The starting design was a 93-residue minibinder set against a 4Fe-4S ferredoxin-type domain-containing protein from a Candidatus Jordarchaeia archaeon. It lay on the target with its second and third helices and their neighbouring loops. Every complex here was modelled, so the binding outcomes are predictions, not measurements.

Target sequence: MVTIRPEITYDKEKCGDPTVCLKCIRTCPYSVLAYRPQELPEPPNPPEEWVVVSTCRVMCPYPSCKMCIEACPNDALNISIPIS

Starting binder: SLLARIMLRLVKDAERKLRKQISKYSFPYAKEMLNMMRFMFRSGMYSLEDMKEILLDMREEAEKNLAYDPRAKRMLVNLIDIMIDIVDFFINN

Here is the predicted structure of the unmutated complex.
């Protein structure tokens, strides 16, 4: 079975703090995007960096939906279809 | 449907356990996966084979994106594996 899985690229330098912005995550109707720490900190410290990652790529119907790219004010997200 | 009721109950129970047992910093990722599961099971738009394909992809994404938090990864992958088994039961019966 051949499954198309859109490739989501994220530029953390352009995004800044995804825990504050939330625009791409909140606009996705399929819950494809989430934030997570880059790594867990040693308690009691909070994480130093957060990144946006995917929960499931096959649910994204790109290019029919581009809502997350359009919602991002920092041009930090792109989606592509991998060519074999 | 019976499948949807079973799965939505599993999501609800898993959310309670995950909220108590994993890092609060990892819970937002887990919550978003649970939200996708709710969408998939409530919508009625997905065949059993589609659900299995989606769950397998979620499993792969969880293995990759929760590598930094092995406990959260194990709990989510275990939930996904249970759901795959239930979908397989409905496919075969």

Both helices met the target's stretch from V53 to M59. Helix 2 also reached target Y30 to Y35, while acidic residues on helix 3 paired with target R5 and R57. Binder loops lay near target P37, L40 and W50. This design was the first lead, and each variant was built on the current lead.

## Variant 1

The I54->V + E61->R variant was predicted to lose affinity. Binder V54 still touched target V58 and M59, as the isoleucine had. Binder E61, in helix 3, had made a hydrogen bond to target S54 and a salt bridge to target R57. Arginine lost both and put like charges together, the likelier cause.

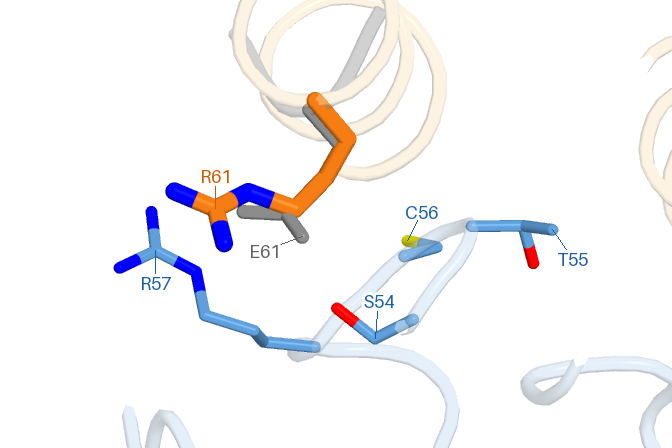
E61->R beside target S54, T55 and R57, with the old side chain gray, the new one orange and target residues blue. The close-ups each come from a single predicted structure, whose polar contacts are dashed; the discussion ignores those that don't recur across predictions.

## Variant 2

Judged against the current lead, Y25->Q + N65->F + Y68->I conferred greatly diminished predicted binding. The binder's loop tyrosines had rested on target residues including P37, L40 and W50, and binder N65 had hydrogen-bonded to the backbone of target S54. The binder adopted a different pose, in which none of the replacements held a steady contact.

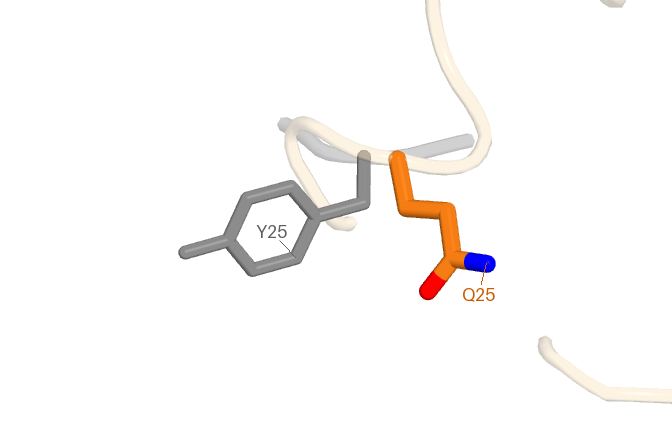
Y25->Q, with the old binder laid onto the new pose and no target residue close enough to draw.

## Variant 3

When E32->D + F39->V was introduced into helix 2, modelled binding declined sharply. The shorter D32 kept target A34 but lost target T55 and the hydrogen bond to target S31. Binder V39 gave up the phenylalanine's contacts with target Y30 and M59, and the pose shifted. Both side chains may have lacked reach.

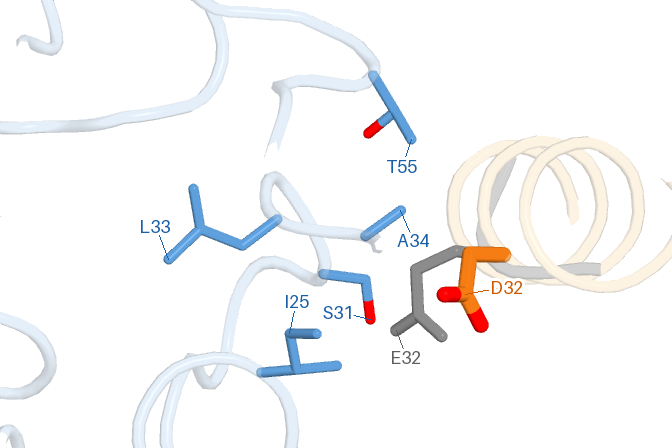
E32->D near target S31, A34 and T55.

## Variant 4

For predicted binding, M36->Y + D57->S + M58->N was strongly detrimental. Binder Y36 lost the methionine's contacts with target S31, V32 and T55. Binder S57 lost the aspartate's salt bridge to target R5 and its hydrogen bonds to the backbone of target R57 and V58. A new bond from binder N58 to the backbone of target T55 apparently could not compensate.

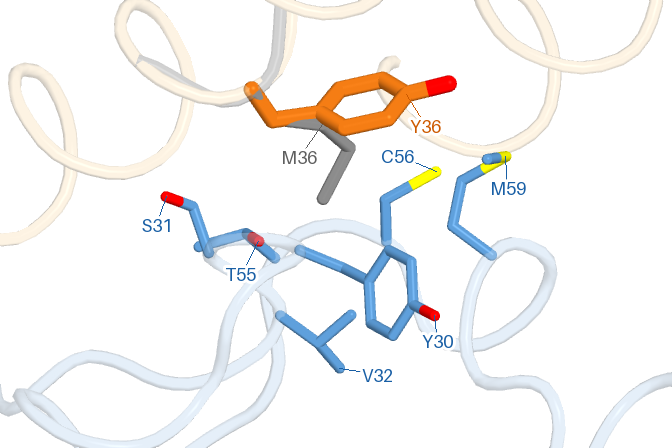
M36->Y among target S31, V32, T55, C56 and M59.

## Variant 5

The computed affinity conferred by M36->F + Y46->V + Y68->D trailed far behind the current lead's. Binder F36, like the tyrosine before it, kept only target C56 and M59, suggesting that a rigid ring fitted poorly there. Binder V46 lost touch with target M59, and binder D68 traded aromatic packing for polar bonds, including a salt bridge to target R36.

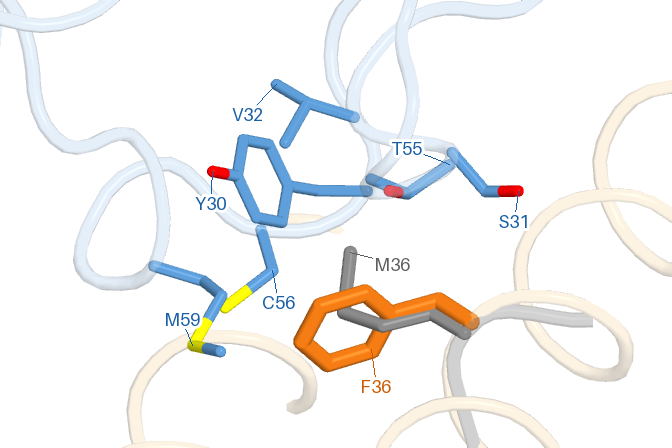
M36->F among target S31, V32, T55, C56 and M59.

## Variant 6

The Y25->E + P28->D + N35->I variant lost much of its predicted affinity. Binder E25 still met target P37, P47 and W50, but brought charge to a largely nonpolar patch. Binder D28 added a hydrogen bond to target Y35, at the cost of proline's rigidity. Binder position 35 only grazed target S31, before and after.

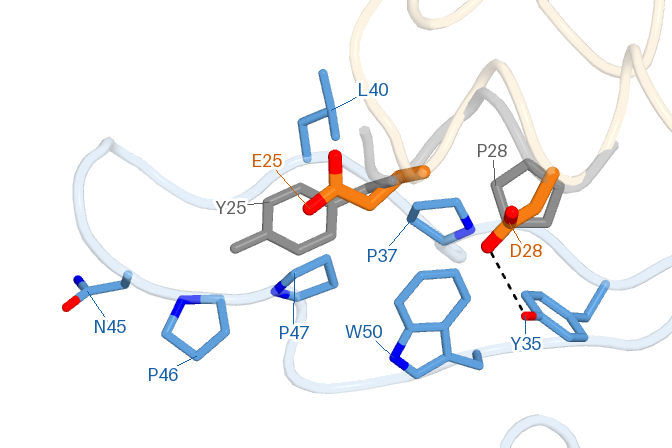
Y25->E + P28->D near target Y35, P37, P47 and W50.

## Variant 7

Relative to the current lead, E32->R + A62->V conferred diminished binding in the model. Binder R32 exchanged the hydrogen bond to target S31 and the contact with target T55 for bonds to the backbone of target I25 and L33. Binder position 62 had no steady target contact either way, so the contacts left the cause unclear.

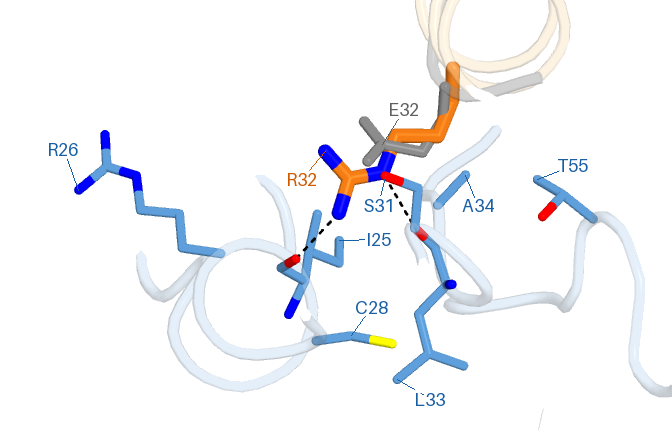
E32->R near target I25, S31, L33 and A34.

## Variant 8

With Y29->T + E32->V + M58->T, predicted binding fell steeply. No reliable pose emerged, so the new contacts were unknown. Binder Y29 had spanned target A34 and V53 to T55, bonding to the backbone of target S54. Threonine was probably too small for that, and the three β-branched replacements may also have strained their helices.

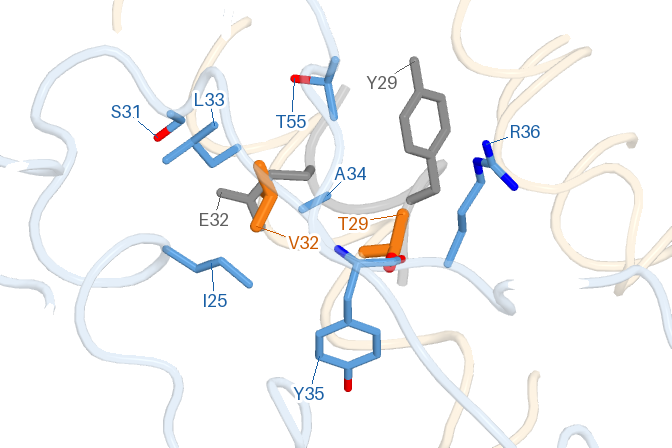
E32->V + Y29->T near target S31, A34, Y35 and T55.

## Variant 9

As far as predicted binding went, S23->D + Y29->R + I54->V was severely detrimental. Again the binder's placement was uncertain. Binder S23 had touched target L40, and binder I54 had touched target V58 and M59. Both variants lacking binder Y29 had now failed to settle, which suggested an anchoring role without isolating it.

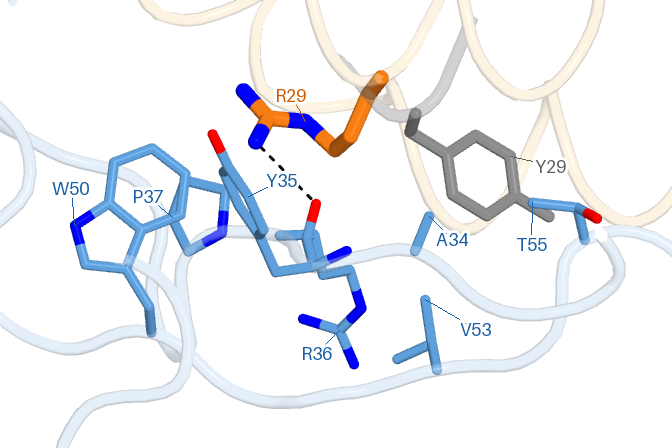
Y29->R near target A34, R36, V53 and T55.

## Variant 10

The expected affinity of E32->I + D69->Y fell far short of the current lead's. Isoleucine could not make binder E32's side-chain hydrogen bond to target S31, and tyrosine added bulk where binder D69 had touched target L40. Without a dependable pose, either explanation remained conjecture.

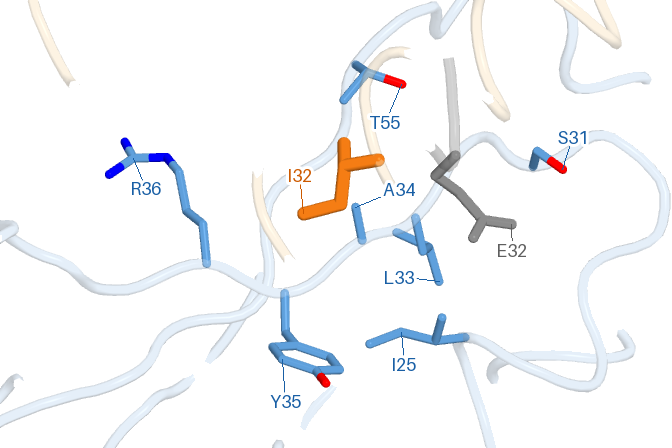
E32->I near target S31, A34 and T55.

## Variant 11

The E32->D + M58->V + N65->E variant lost affinity in the prediction. Binder D32 again reached only target A34, while binder V58 preserved the contact with target C56. Binder E65 gained a salt bridge to target R36 but lost the asparagine's bond to the backbone of target S54, perhaps a poor trade.

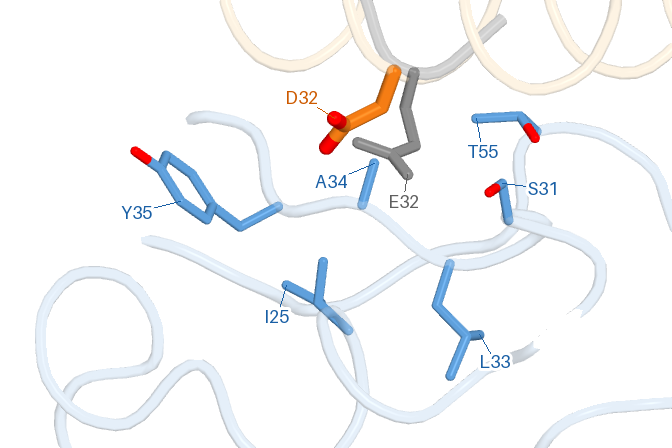
E32->D beside target S31, A34 and T55.

## Variant 12

Against the current lead, Y25->E + P28->L + N65->Q conferred far weaker predicted binding. Binder E25 again placed charge by target P47 and W50, while binder L28 kept target Y35 and added target W50. Binder Q65 gained a hydrogen bond to target R36 but, like glutamate, lost the one to target S54.

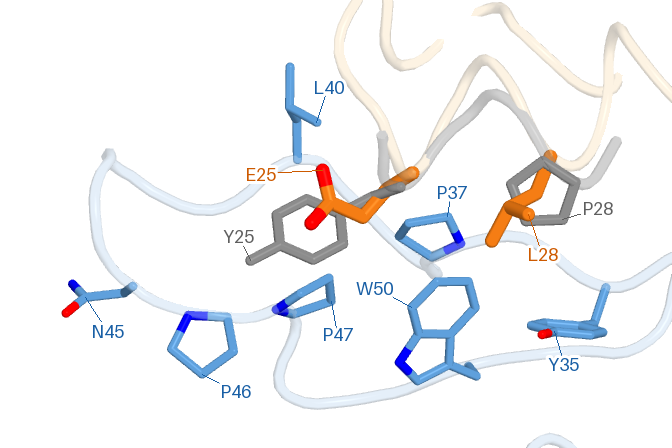
Y25->E + P28->L near target Y35, P37, P47 and W50.

## Variant 13

When Y25->F + P28->L was introduced, computed binding dropped sharply. Binder F25 retained most of the tyrosine's contacts, and binder L28 again touched target Y35 and W50. Elsewhere, helix 2 lost its hydrogen bond to target S31 and its contact with target Y30. Removing the proline may have disturbed that helix, though the missing hydroxyl could also have mattered.

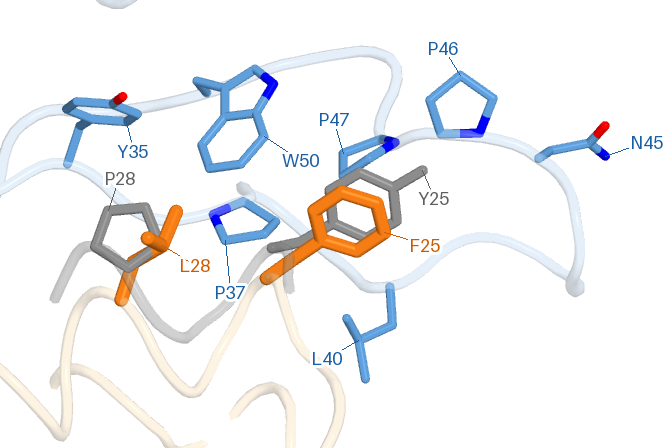
Y25->F + P28->L near target Y35, P37, P47 and W50.

## Variant 14

For predicted binding, K24->P + E32->Q + M58->S was beneficial. Binder Q32 kept the glutamate's length and its packing on target S31, A34 and T55, but now hydrogen-bonded to the backbone of target L33, which an amide can do as a donor. Binder S58 largely withdrew from target C56. Binder position 24 had no steady target contact before or after, though proline may have stiffened its loop. The credit could not be divided, and all three mutations passed into the new lead.

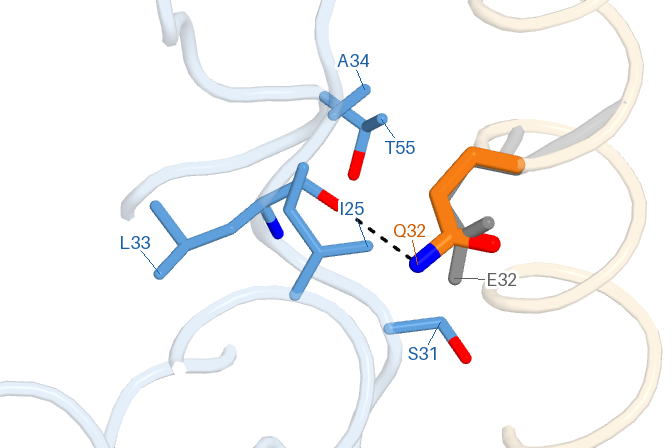
E32->Q beside target S31, L33, A34 and T55.

## Variant 15

The predicted affinity conferred by M36->A + Y68->G exceeded that of the current lead. Binder A36 kept target S31 but released target C56 and M59, and binder G68 merely brushed target L40, where the tyrosine had packed broadly. Meanwhile binder I54, D57 and E61 gained packing on target C56, R5 and S54, respectively. Less bulk may have let helix 3 seat better. Both mutations were carried forward.

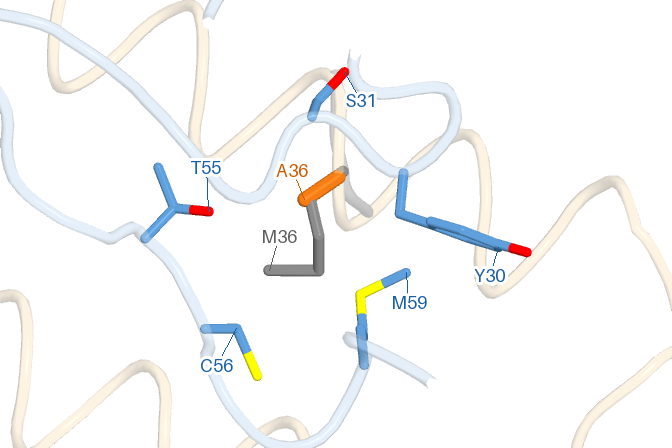
M36->A near target S31, C56 and M59.

## Variant 16

The D57->S + E61->P variant was computed to lose affinity. The binder's salt bridges to target R5 and R57 from these positions disappeared, along with hydrogen bonds to target S54 and the backbone of target R57 and V58. Both replacements made only glancing contact, and proline may also have distorted helix 3.

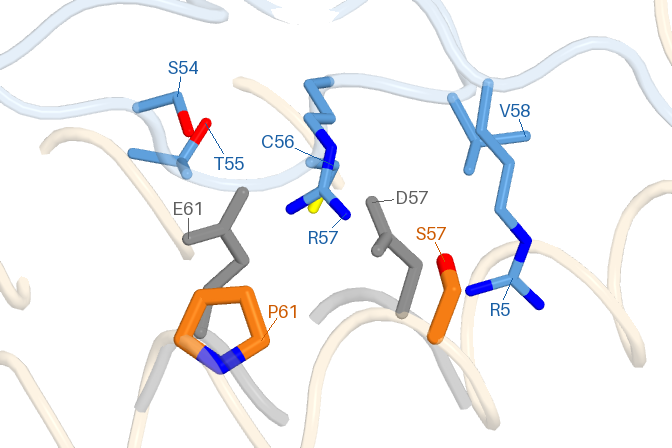
D57->S + E61->P near target R5, S54, R57 and V58.

## Variant 17

Judged against the current lead, E53->I + E63->I + I82->R conferred essentially no change in predicted binding. Binder I53 swapped a hydrogen bond to target T3 for packing on target V2, and binder positions 63 and 82 remained without steady target contacts. These mutations were not kept.

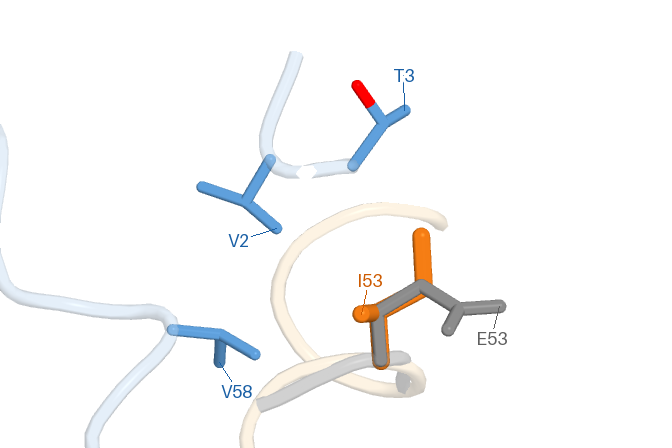
E53->I near target V2 and T3.

## What the predictions favored

The best design was variant 15, carrying K24->P + E32->Q + M36->A + M58->S + Y68->G. It was predicted to bind better than the starting design, and its interface was modelled with confidence.

Final binder: SLLARIMLRLVKDAERKLRKQISPYSFPYAKQMLNAMRFMFRSGMYSLEDMKEILLDSREEAEKNLAGDPRAKRMLVNLIDIMIDIVDFFINN

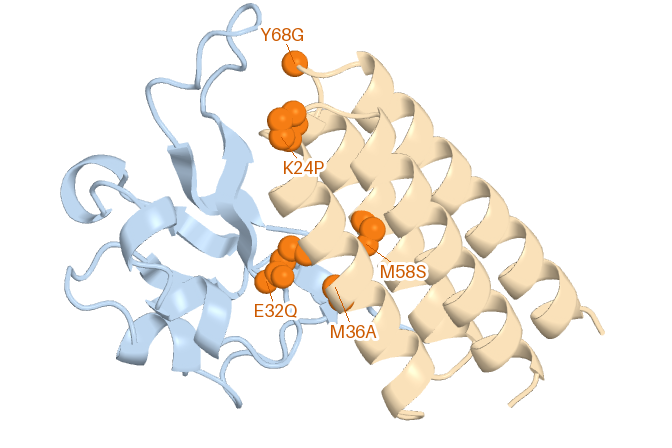
The final complex, with the target pale blue, the binder pale orange and side chains that differ from the start as orange spheres.

Every variant combined mutations, so the preferences at single positions are inferences. The predictions favored a binder that kept Y25 against target P47 and W50, P28 against target Y35, and Y29 across target A34 and V53 to T55. Binder F39, Y46 and I54 supplied hydrophobic cover for target M59. On helix 3, the favored designs kept the acids D57, E60 and E61 facing target R5 and R57, and N65 bonding to the backbone of target S54.

At binder position 32 the predictions favored glutamine, polar and long enough to reach the backbone of target L33, while small residues suited positions 36, 58 and 68 in the combinations tried. They argued against aromatic rings at binder position 36, shorter, branched or positive side chains at 32, replacing the residues at 25, 28 or 29, and giving up the acids at 57 and 61.